Side-chain replacements in a minibinder against a Neisseriaceae MORN repeat protein

Target, a MORN repeat protein from Neisseriaceae: MKKYLFLLINFYIASAWAQQLNHQGCAYQGDVVQNKPHGKGVLTCPDGRIYTGDFVRGEFEGQGQYIVPNQHGILITPFGMNSDKLKNMVLVGHFSRGMAHGKFKVYQDGNYLFNFTFHQGIARDMKLAK

Starting binder: DKEKLEKELKAIIEYQQIRHEIKKAVEKDPEKEKELLKLAQKYAKKYGVKPKKKEDTLEGVLENLYNFVDDKPSEKAKDLVVEMKKELKKILQ

The predicted pose of the binder on its target:
């Protein structure tokens, strides 16, 4: 009896962390402080965006990886850009208060294609990877 | 192919910088909105940009210009961005 209740509780907890924190319409899994993403975590949005990295008080902060969905027309807020040419790309770099800041490496299908440079979520420059 | 993608993305990046500067300028001085709308309409007309959004609002024309820069790889998109940036600087002085 206790063993089966323990299994049901664990199943419910696992189901609860799959539904855990809804953050701005996206599913969050990771460290939480005061009911906000804080520390390391993964944010998965219905439109296919995925952020993996550090959070501070609910915002992207520190090192992170951002996966651009393969669907057209998604506004990419941390990068101030929206283009079909960016779909299926992965952007890796530093975030500050939810916005891309500094140098980012940009990959497509595992291939390192570009360096982008951001200032507070605005792309300032890009260069080919070697 | 990689170099082509670089050129296309660079035009988009430069246009988005223009759009950001326009947004900042209107926030700082709302009276500039009419002049900046005329700037955007001028370049939409000059480059034959197809209207998908309303042409009588700043947001609509800026989105039409974005679609032009994003859809057309080329010297035309680069020329539009360079020319518009120069004229924007004159307005914001």
């Amino acid at each position: 009896m206790k063993k089966y209740l323990f299994l049901l509780i664990n199943f419910y907890i696992a189901s609860a962390w799959a539904q855990q924190l809804n953050h701005q319409g996206c599913a969050y899994q990771g460290d939480v402080v005061q009911n906000k993403p804080h520390g390391k975590g993964v944010l998965t949005c219905p439109d296919g965006r995925i952020y993996t990295g550090d959070f501070v008080r609910g915002e992207f902060e520190g090192q992170g990886q951002y996966i651009v969905p393969n669907q057209h027309g998604i506004l990419i807020t941390p990068f101030g850009m929206n283009s079909d040419k960016l779909k299926n790309m992965v952007l890796v770099g530093h975030f500050s208060r939810g916005m891309a800041h500094g140098k980012f490496k940009v990959y497509q299908d595992g291939n390192y294609l570009f360096n982008f440079t951001f200032h507070q979520g605005i792309a300032r420059d890009m260069k080919l990877a070697k | 192919d990689k170099e082509k993608l670089e050129k296309e993305l660079k035009a988009i990046i430069e246009y988005q910088q223009i759009r950001h500067e326009i947004k900042k300028a209107v926030e700082k001085d709302p009276e500039k909105e009419k002049e900046l709308l005329k700037l955007a309409q001028k370049y939409a007309k000059k480059y034959g940009v197809k209207p998908k959004k309303k042409e009588d609002t700043l947001e609509g024309v800026l989105e039409n210009l974005y679609n032009f820069v994003d859809d057309k790889p080329s010297e035309k998109a680069k020329d539009l961005v360079v020319e518009m940036k120069k004229e924007l600087k004159k307005i914001l002085q």

All structures and binding outcomes here were predicted by computer, not measured.

1. The first mutant changed the binder's K to R at position 2, E to K at 3, E to N at 6 and I to R at 13. In the starting template, the first three lay by target L128, while I13 touched target M81, A123 and M126. The set was expected to weaken the complex. R2 gained a hydrogen bond to the target's A129 backbone, but R13 lost M81, and binder Q17 lost its bonds to the target's A123 and R124 backbone. A long, charged side chain probably suited the methionine-rich patch poorly.

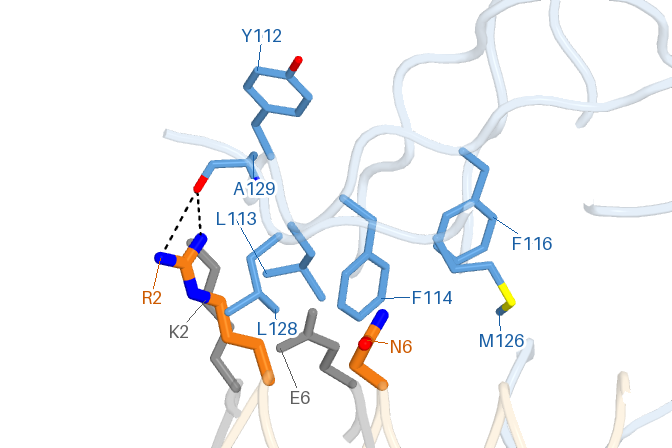
K to R at 2 and E to N at 6 near target F114, L128 and A129, with old side chains gray, new ones orange and target residues blue. In every panel, a dashed line is a polar contact in that particular model; the text goes by what most predictions agree on, which may be fewer bonds.

2. Next came L to T at position 5, E to D at 6, E to L at 8 and D to Y at 70. Binder L5, E8 and D70 had all met target K85, D70 through a salt bridge, and E6 had touched target M126 and L128. Interaction was predicted to be strongly disfavoured. The binder could not be placed reliably, so disruption around target K85 was only a plausible explanation.

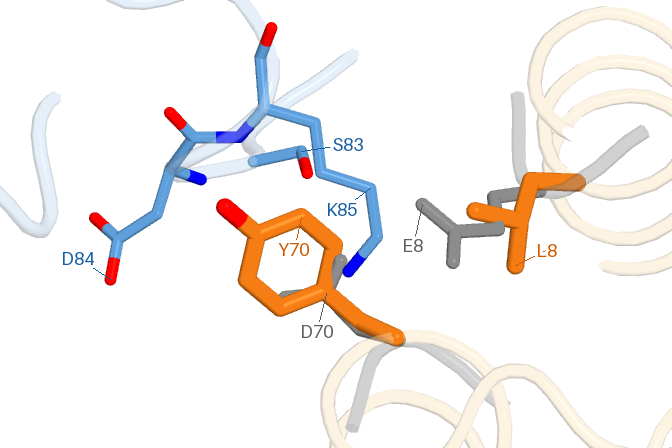
D to Y at 70 and E to L at 8, overlaid on the template's pose beside target S83, D84 and K85.

3. This mutant carried L to G at position 5, K to L at 10 and I to H at 12. Binder L5 had rested against target K85 and F114, K10 against M126, and I12 against K85. With these replacements, the modelled hold loosened. The binder shifted: L10 reached target F114 and F116, H12 hydrogen-bonded to target S83, and G5 made no lasting contact. The new contacts apparently did not repay the loss of nonpolar side chains at 5 and 12.

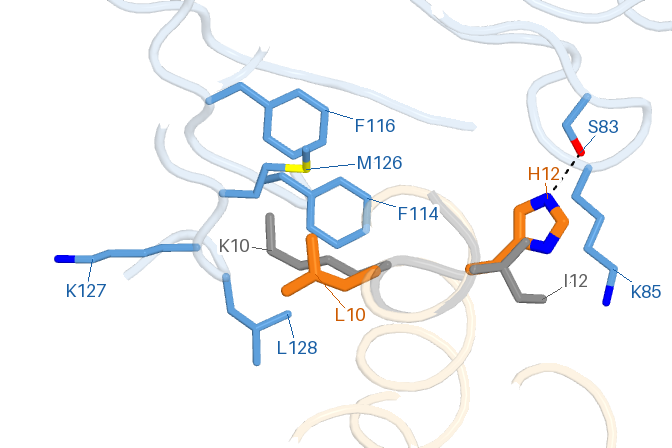
K to L at 10 and I to H at 12 near target S83, K85, F114 and M126, with the old binder overlaid on the new pose.

4. The replacements were E to A at position 3, L to Y at 5, L to G at 9 and Y to K at 66. Binder L9 had sat among target L86, F114 and M126 with L5 alongside, E3 had grazed target L128, and Y66 had bonded to the target's N82 backbone. The prediction suggested much poorer binding. No dependable arrangement emerged, though glycine would be expected both to uncover that hydrophobic patch and to destabilize the first helix.

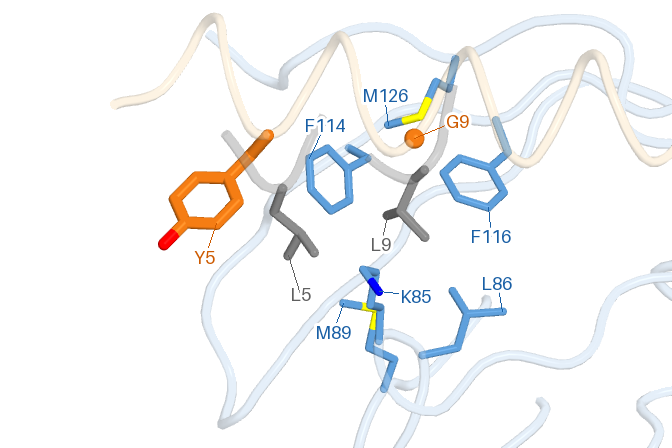
L to Y at 5 and L to G at 9, overlaid on the template's pose near target K85, L86, F114 and M126.

5. Here K to R at position 2 joined E to Q at 3, E to K at 8 and L to R at 9. Binder K2 and E3 had bordered target L128, E8 had touched target K85, and L9 had covered the hydrophobic patch. The changes made computed binding far weaker. The binder's position was uncertain; a positive charge against nonpolar residues, with another beside target K85, may have been too costly.

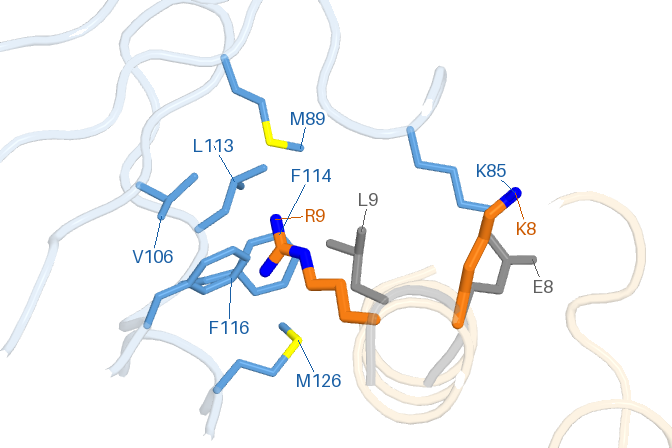
L to R at 9 and E to K at 8, overlaid on the template's pose near target K85, F114 and M126.

6. This mutant combined E to Q at position 8, Q to S at 16, K to E at 52 and K to D at 53. Binder E8 had touched target K85, and Q16 had bonded to the target's G80 backbone; both lysines lay in a loop outside the interface. Predicted affinity went up, and the mutant became the template. Q8 and S16 made only glancing contacts, while binder I13 additionally reached target F116, R124 and D125. The smaller serine may have let the helix settle, but no replacement was tested alone.

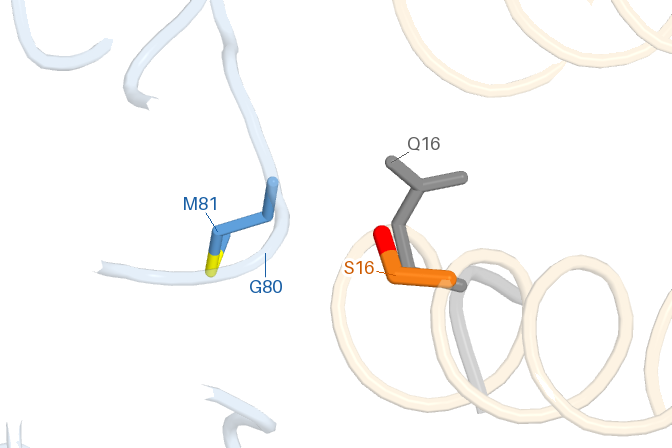
Q to S at 16 beside target G80 and M81.

7. The changes were S to Q at position 16, Q to P at 17, L to F at 39 and Y to N at 66. Binder S16 had skimmed target G80 and M81, Q17 had bonded to the target's A123 backbone and Y66 to target N82, and L39 had no partner. The combination was expected to weaken the complex. P17 touched target I122 and R124 without a hydrogen bond, Q16 met target M81, and N66 only brushed N82. Proline, which distorts helices, was the likeliest culprit.

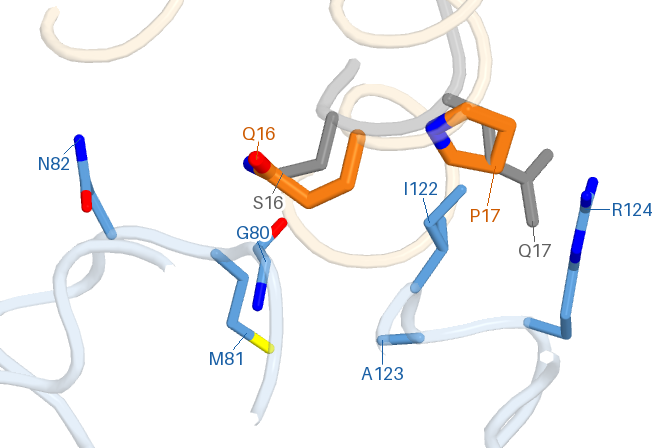
Q to P at 17 and S to Q at 16 near target M81, I122, A123 and R124.

8. Next were E to K at position 3, Y to F at 15, S to Q at 16 and Q to K at 17. Of these binder residues, only S16 and Q17 had reached the target, at G80, M81 and A123. The modelled interaction was essentially unaffected, and the template was kept. Q16 bonded to the target's G80 backbone and K17 to that of R124. Repulsion between K17 and that arginine may have cancelled any gain.

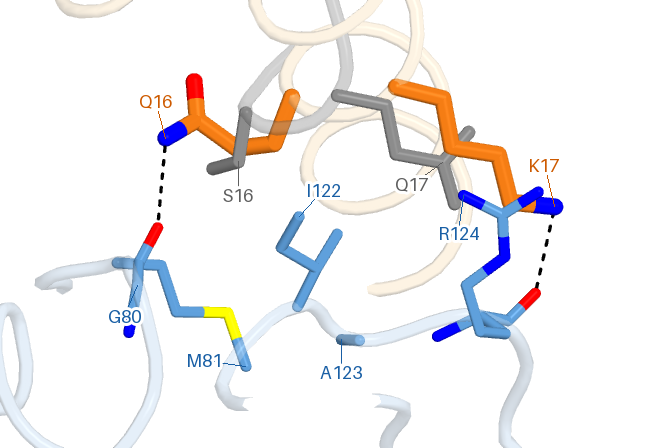
Q to K at 17 and S to Q at 16 near target G80, A123 and R124.

9. This mutant had L to A at position 9, I to L at 12, I to V at 13 and Y to T at 66. Binder L9 and I13 had shared target M126 and its hydrophobic neighbours, while I12 and Y66 had met target S83 and N82. With these in place, the predicted hold loosened sharply. A9 no longer reached target F114, V13 lost target M81, R124 and M126, L12 moved to target L86, and T66 touched N82 without bonding. The shorter side chains probably covered the surface too thinly.

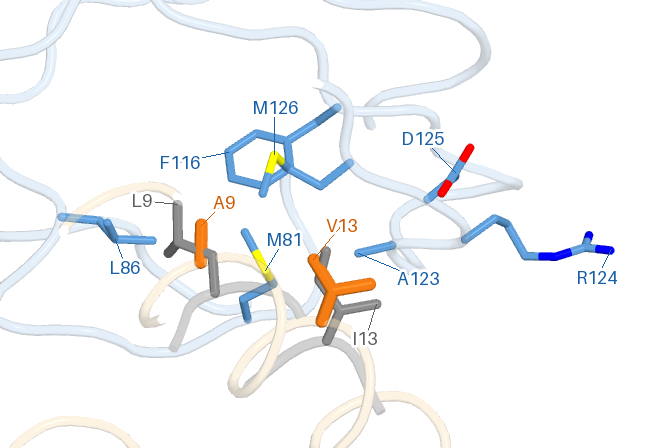
I to V at 13 and L to A at 9 near target L86, F116, A123 and M126.

10. The replacements were E to K at position 6, L to N at 9, K to A at 10 and D to G at 70. The first three binder residues had surrounded target M126, and D70 had made polar links to target S83, D84 and K85. The calculation suggested much poorer binding. It gave no trustworthy placement, perhaps because the hydrophobic centre and the polar anchor were disturbed together.

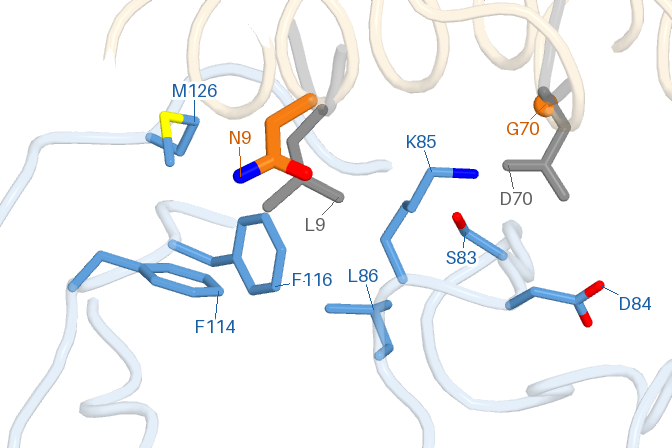
L to N at 9 and D to G at 70, overlaid on the template's pose near target S83, K85, L86 and F114.

11. Here E to K at position 6 came with Q to K at 8, I to A at 12 and Y to W at 66. Binder E6 had touched target M126 and L128, and the others had lain by target K85, S83 and N82, respectively. The set made predicted binding far weaker. K6 kept the same partners, K8 lay against target K85, A12 scarcely reached the target, and W66 met N82 without hydrogen bonds. Lost packing, lost bonds and neighbouring positive charges could all have contributed.

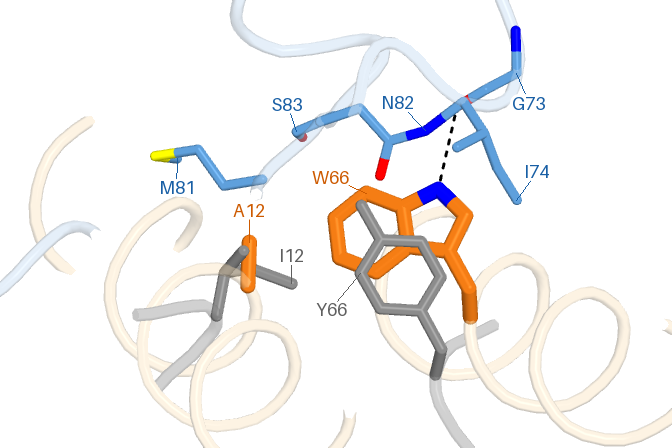
Y to W at 66 and I to A at 12 near target M81, N82 and S83.

12. This mutant carried K to E at position 38, L to I at 58 and Y to N at 66. Only binder Y66 had contacted the target, bonding to both the backbone and side chain of N82. Predicted affinity rose, and this became the template. N66 kept the backbone bond, while binder I13 lost target R124 and D125, so the contacts did not explain the gain. Asparagine was evidently acceptable here, which strengthened the suspicion of proline in mutant 7.

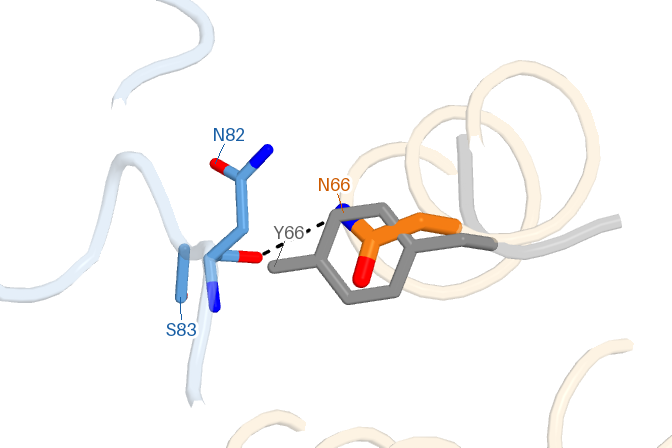
Y to N at 66 beside target N82 and S83.

13. The changes were L to Y at position 5, E to Y at 6, Q to R at 17 and D to W at 70. Binder L5 had touched target K85, and E6 target M126 and L128; Q17 had bonded to target A123, and D70 to target S83 through K85. These were expected to weaken the complex greatly. No clear binding mode was found. Tryptophan could not reproduce aspartate's polar links, and the added rings may have crowded the interface.

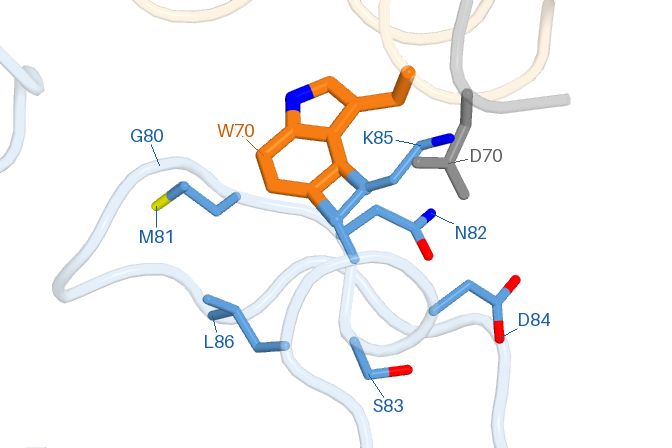
D to W at 70, overlaid on the template's pose near target S83, D84 and K85.

14. Next came E to A at position 14, Y to F at 43, S to V at 74 and V to I at 81. None of these binder residues had consistently touched the target. Interaction was predicted to be favoured, and the mutant became the template. The new side chains also stayed off the target, but binder Q8 settled against target K85, and I13 regained target R124 and D125. The benefit was presumably indirect, perhaps through better packing within the binder.

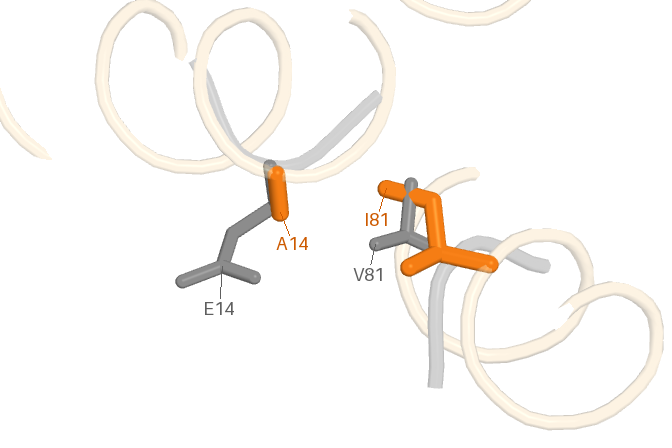
E to A at 14 and V to I at 81, with no target residue near enough to draw.

15. This mutant combined L to F at position 9, I to D at 12, I to M at 13 and S to R at 16. Binder L9 and I13 had together covered target L86, F114, F116 and M126, while I12 and S16 had flanked target M81. With these replacements, the computed hold loosened greatly. The binder had no reliable position; two charges by a methionine and reshaped central side chains probably spoiled the fit.

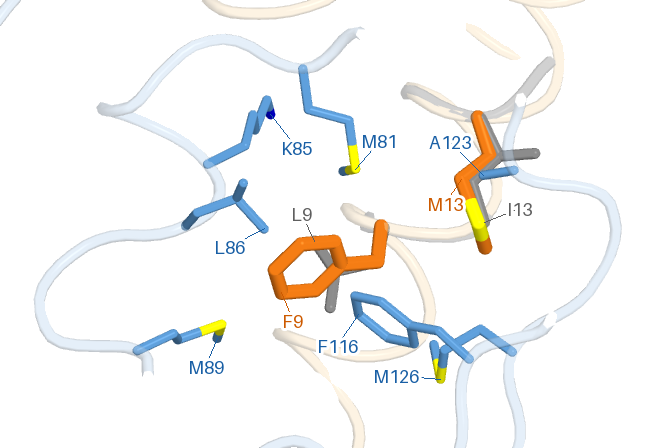
L to F at 9 and I to M at 13, overlaid on the template's pose near target M81, L86, F116 and M126.

16. The replacements were K to I at position 2, Q to D at 8, L to M at 9 and D to Y at 70. Binder K2 had touched target L128, Q8 and D70 had met target K85, and L9 had filled the hydrophobic patch. Modelling suggested much poorer binding. I2 and D8 kept those partners, but M9 lost target M126, and Y70, despite bonding to the target's N82 backbone, gave up the K85 salt bridge and the bonds to S83 and D84. The losses at either position could have been responsible.

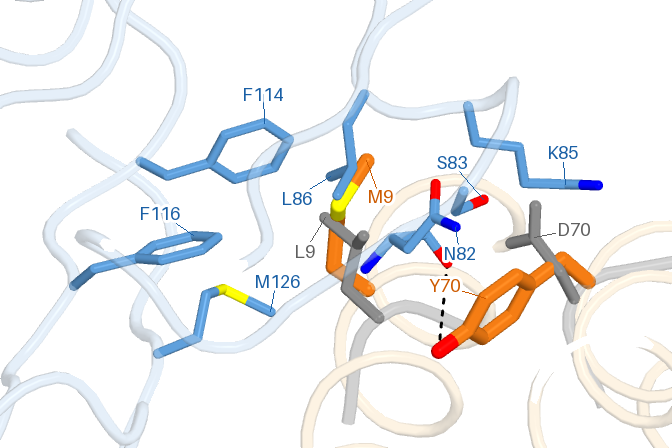
L to M at 9 and D to Y at 70 near target N82, K85, F114 and M126.

The best design was mutant 14, which also carried the replacements of mutants 6 and 12. Its interface was modelled with confidence, and it was predicted to bind far better than the starting binder.

Final binder: DKEKLEKQLKAIIAYSQIRHEIKKAVEKDPEKEKELLELAQKFAKKYGVKPEDKEDTIEGVLENLNNFVDDKPVEKAKDLIVEMKKELKKILQ

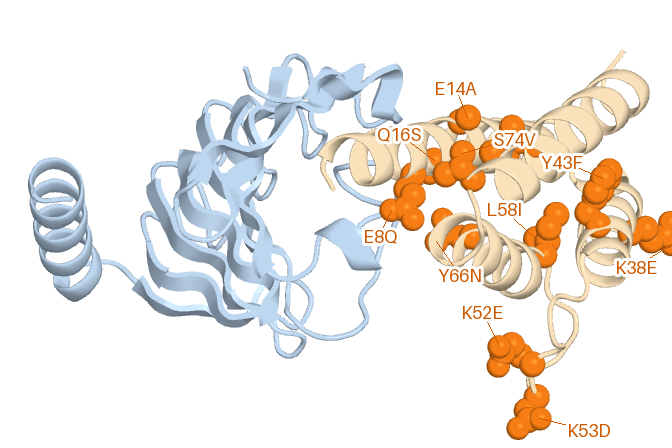
The whole final complex, with the target pale blue, the binder pale orange and side chains that differ from the start as orange spheres.

Against this target, the predictions favoured an aliphatic face on the binder's first helix: L5 against target K85 and F114, L9 among L86, F114 and M126, I12 by M81 and S83, and I13 across F116 and A123 through M126. They also favoured aspartate at binder position 70, hydrogen-bonded to target S83 and paired with K85, and glutamate at 6, beside target M126 and L128. Every mutant that altered one of these fared worse, although each carried other changes too.

The edges were more tolerant. Binder position 8 accepted glutamate or glutamine, 16 serine or glutamine, 17 glutamine or lysine, and 66 tyrosine or asparagine, both able to bond to the target's N82 backbone. All the predicted gains preserved the central residues and included changes outside the interface. The predictions argued against shrinking, enlarging or charging the aliphatic face, putting glycine or proline in that helix, placing lysine at 8 beside target K85, and trading the aspartate at 70 for an aromatic ring.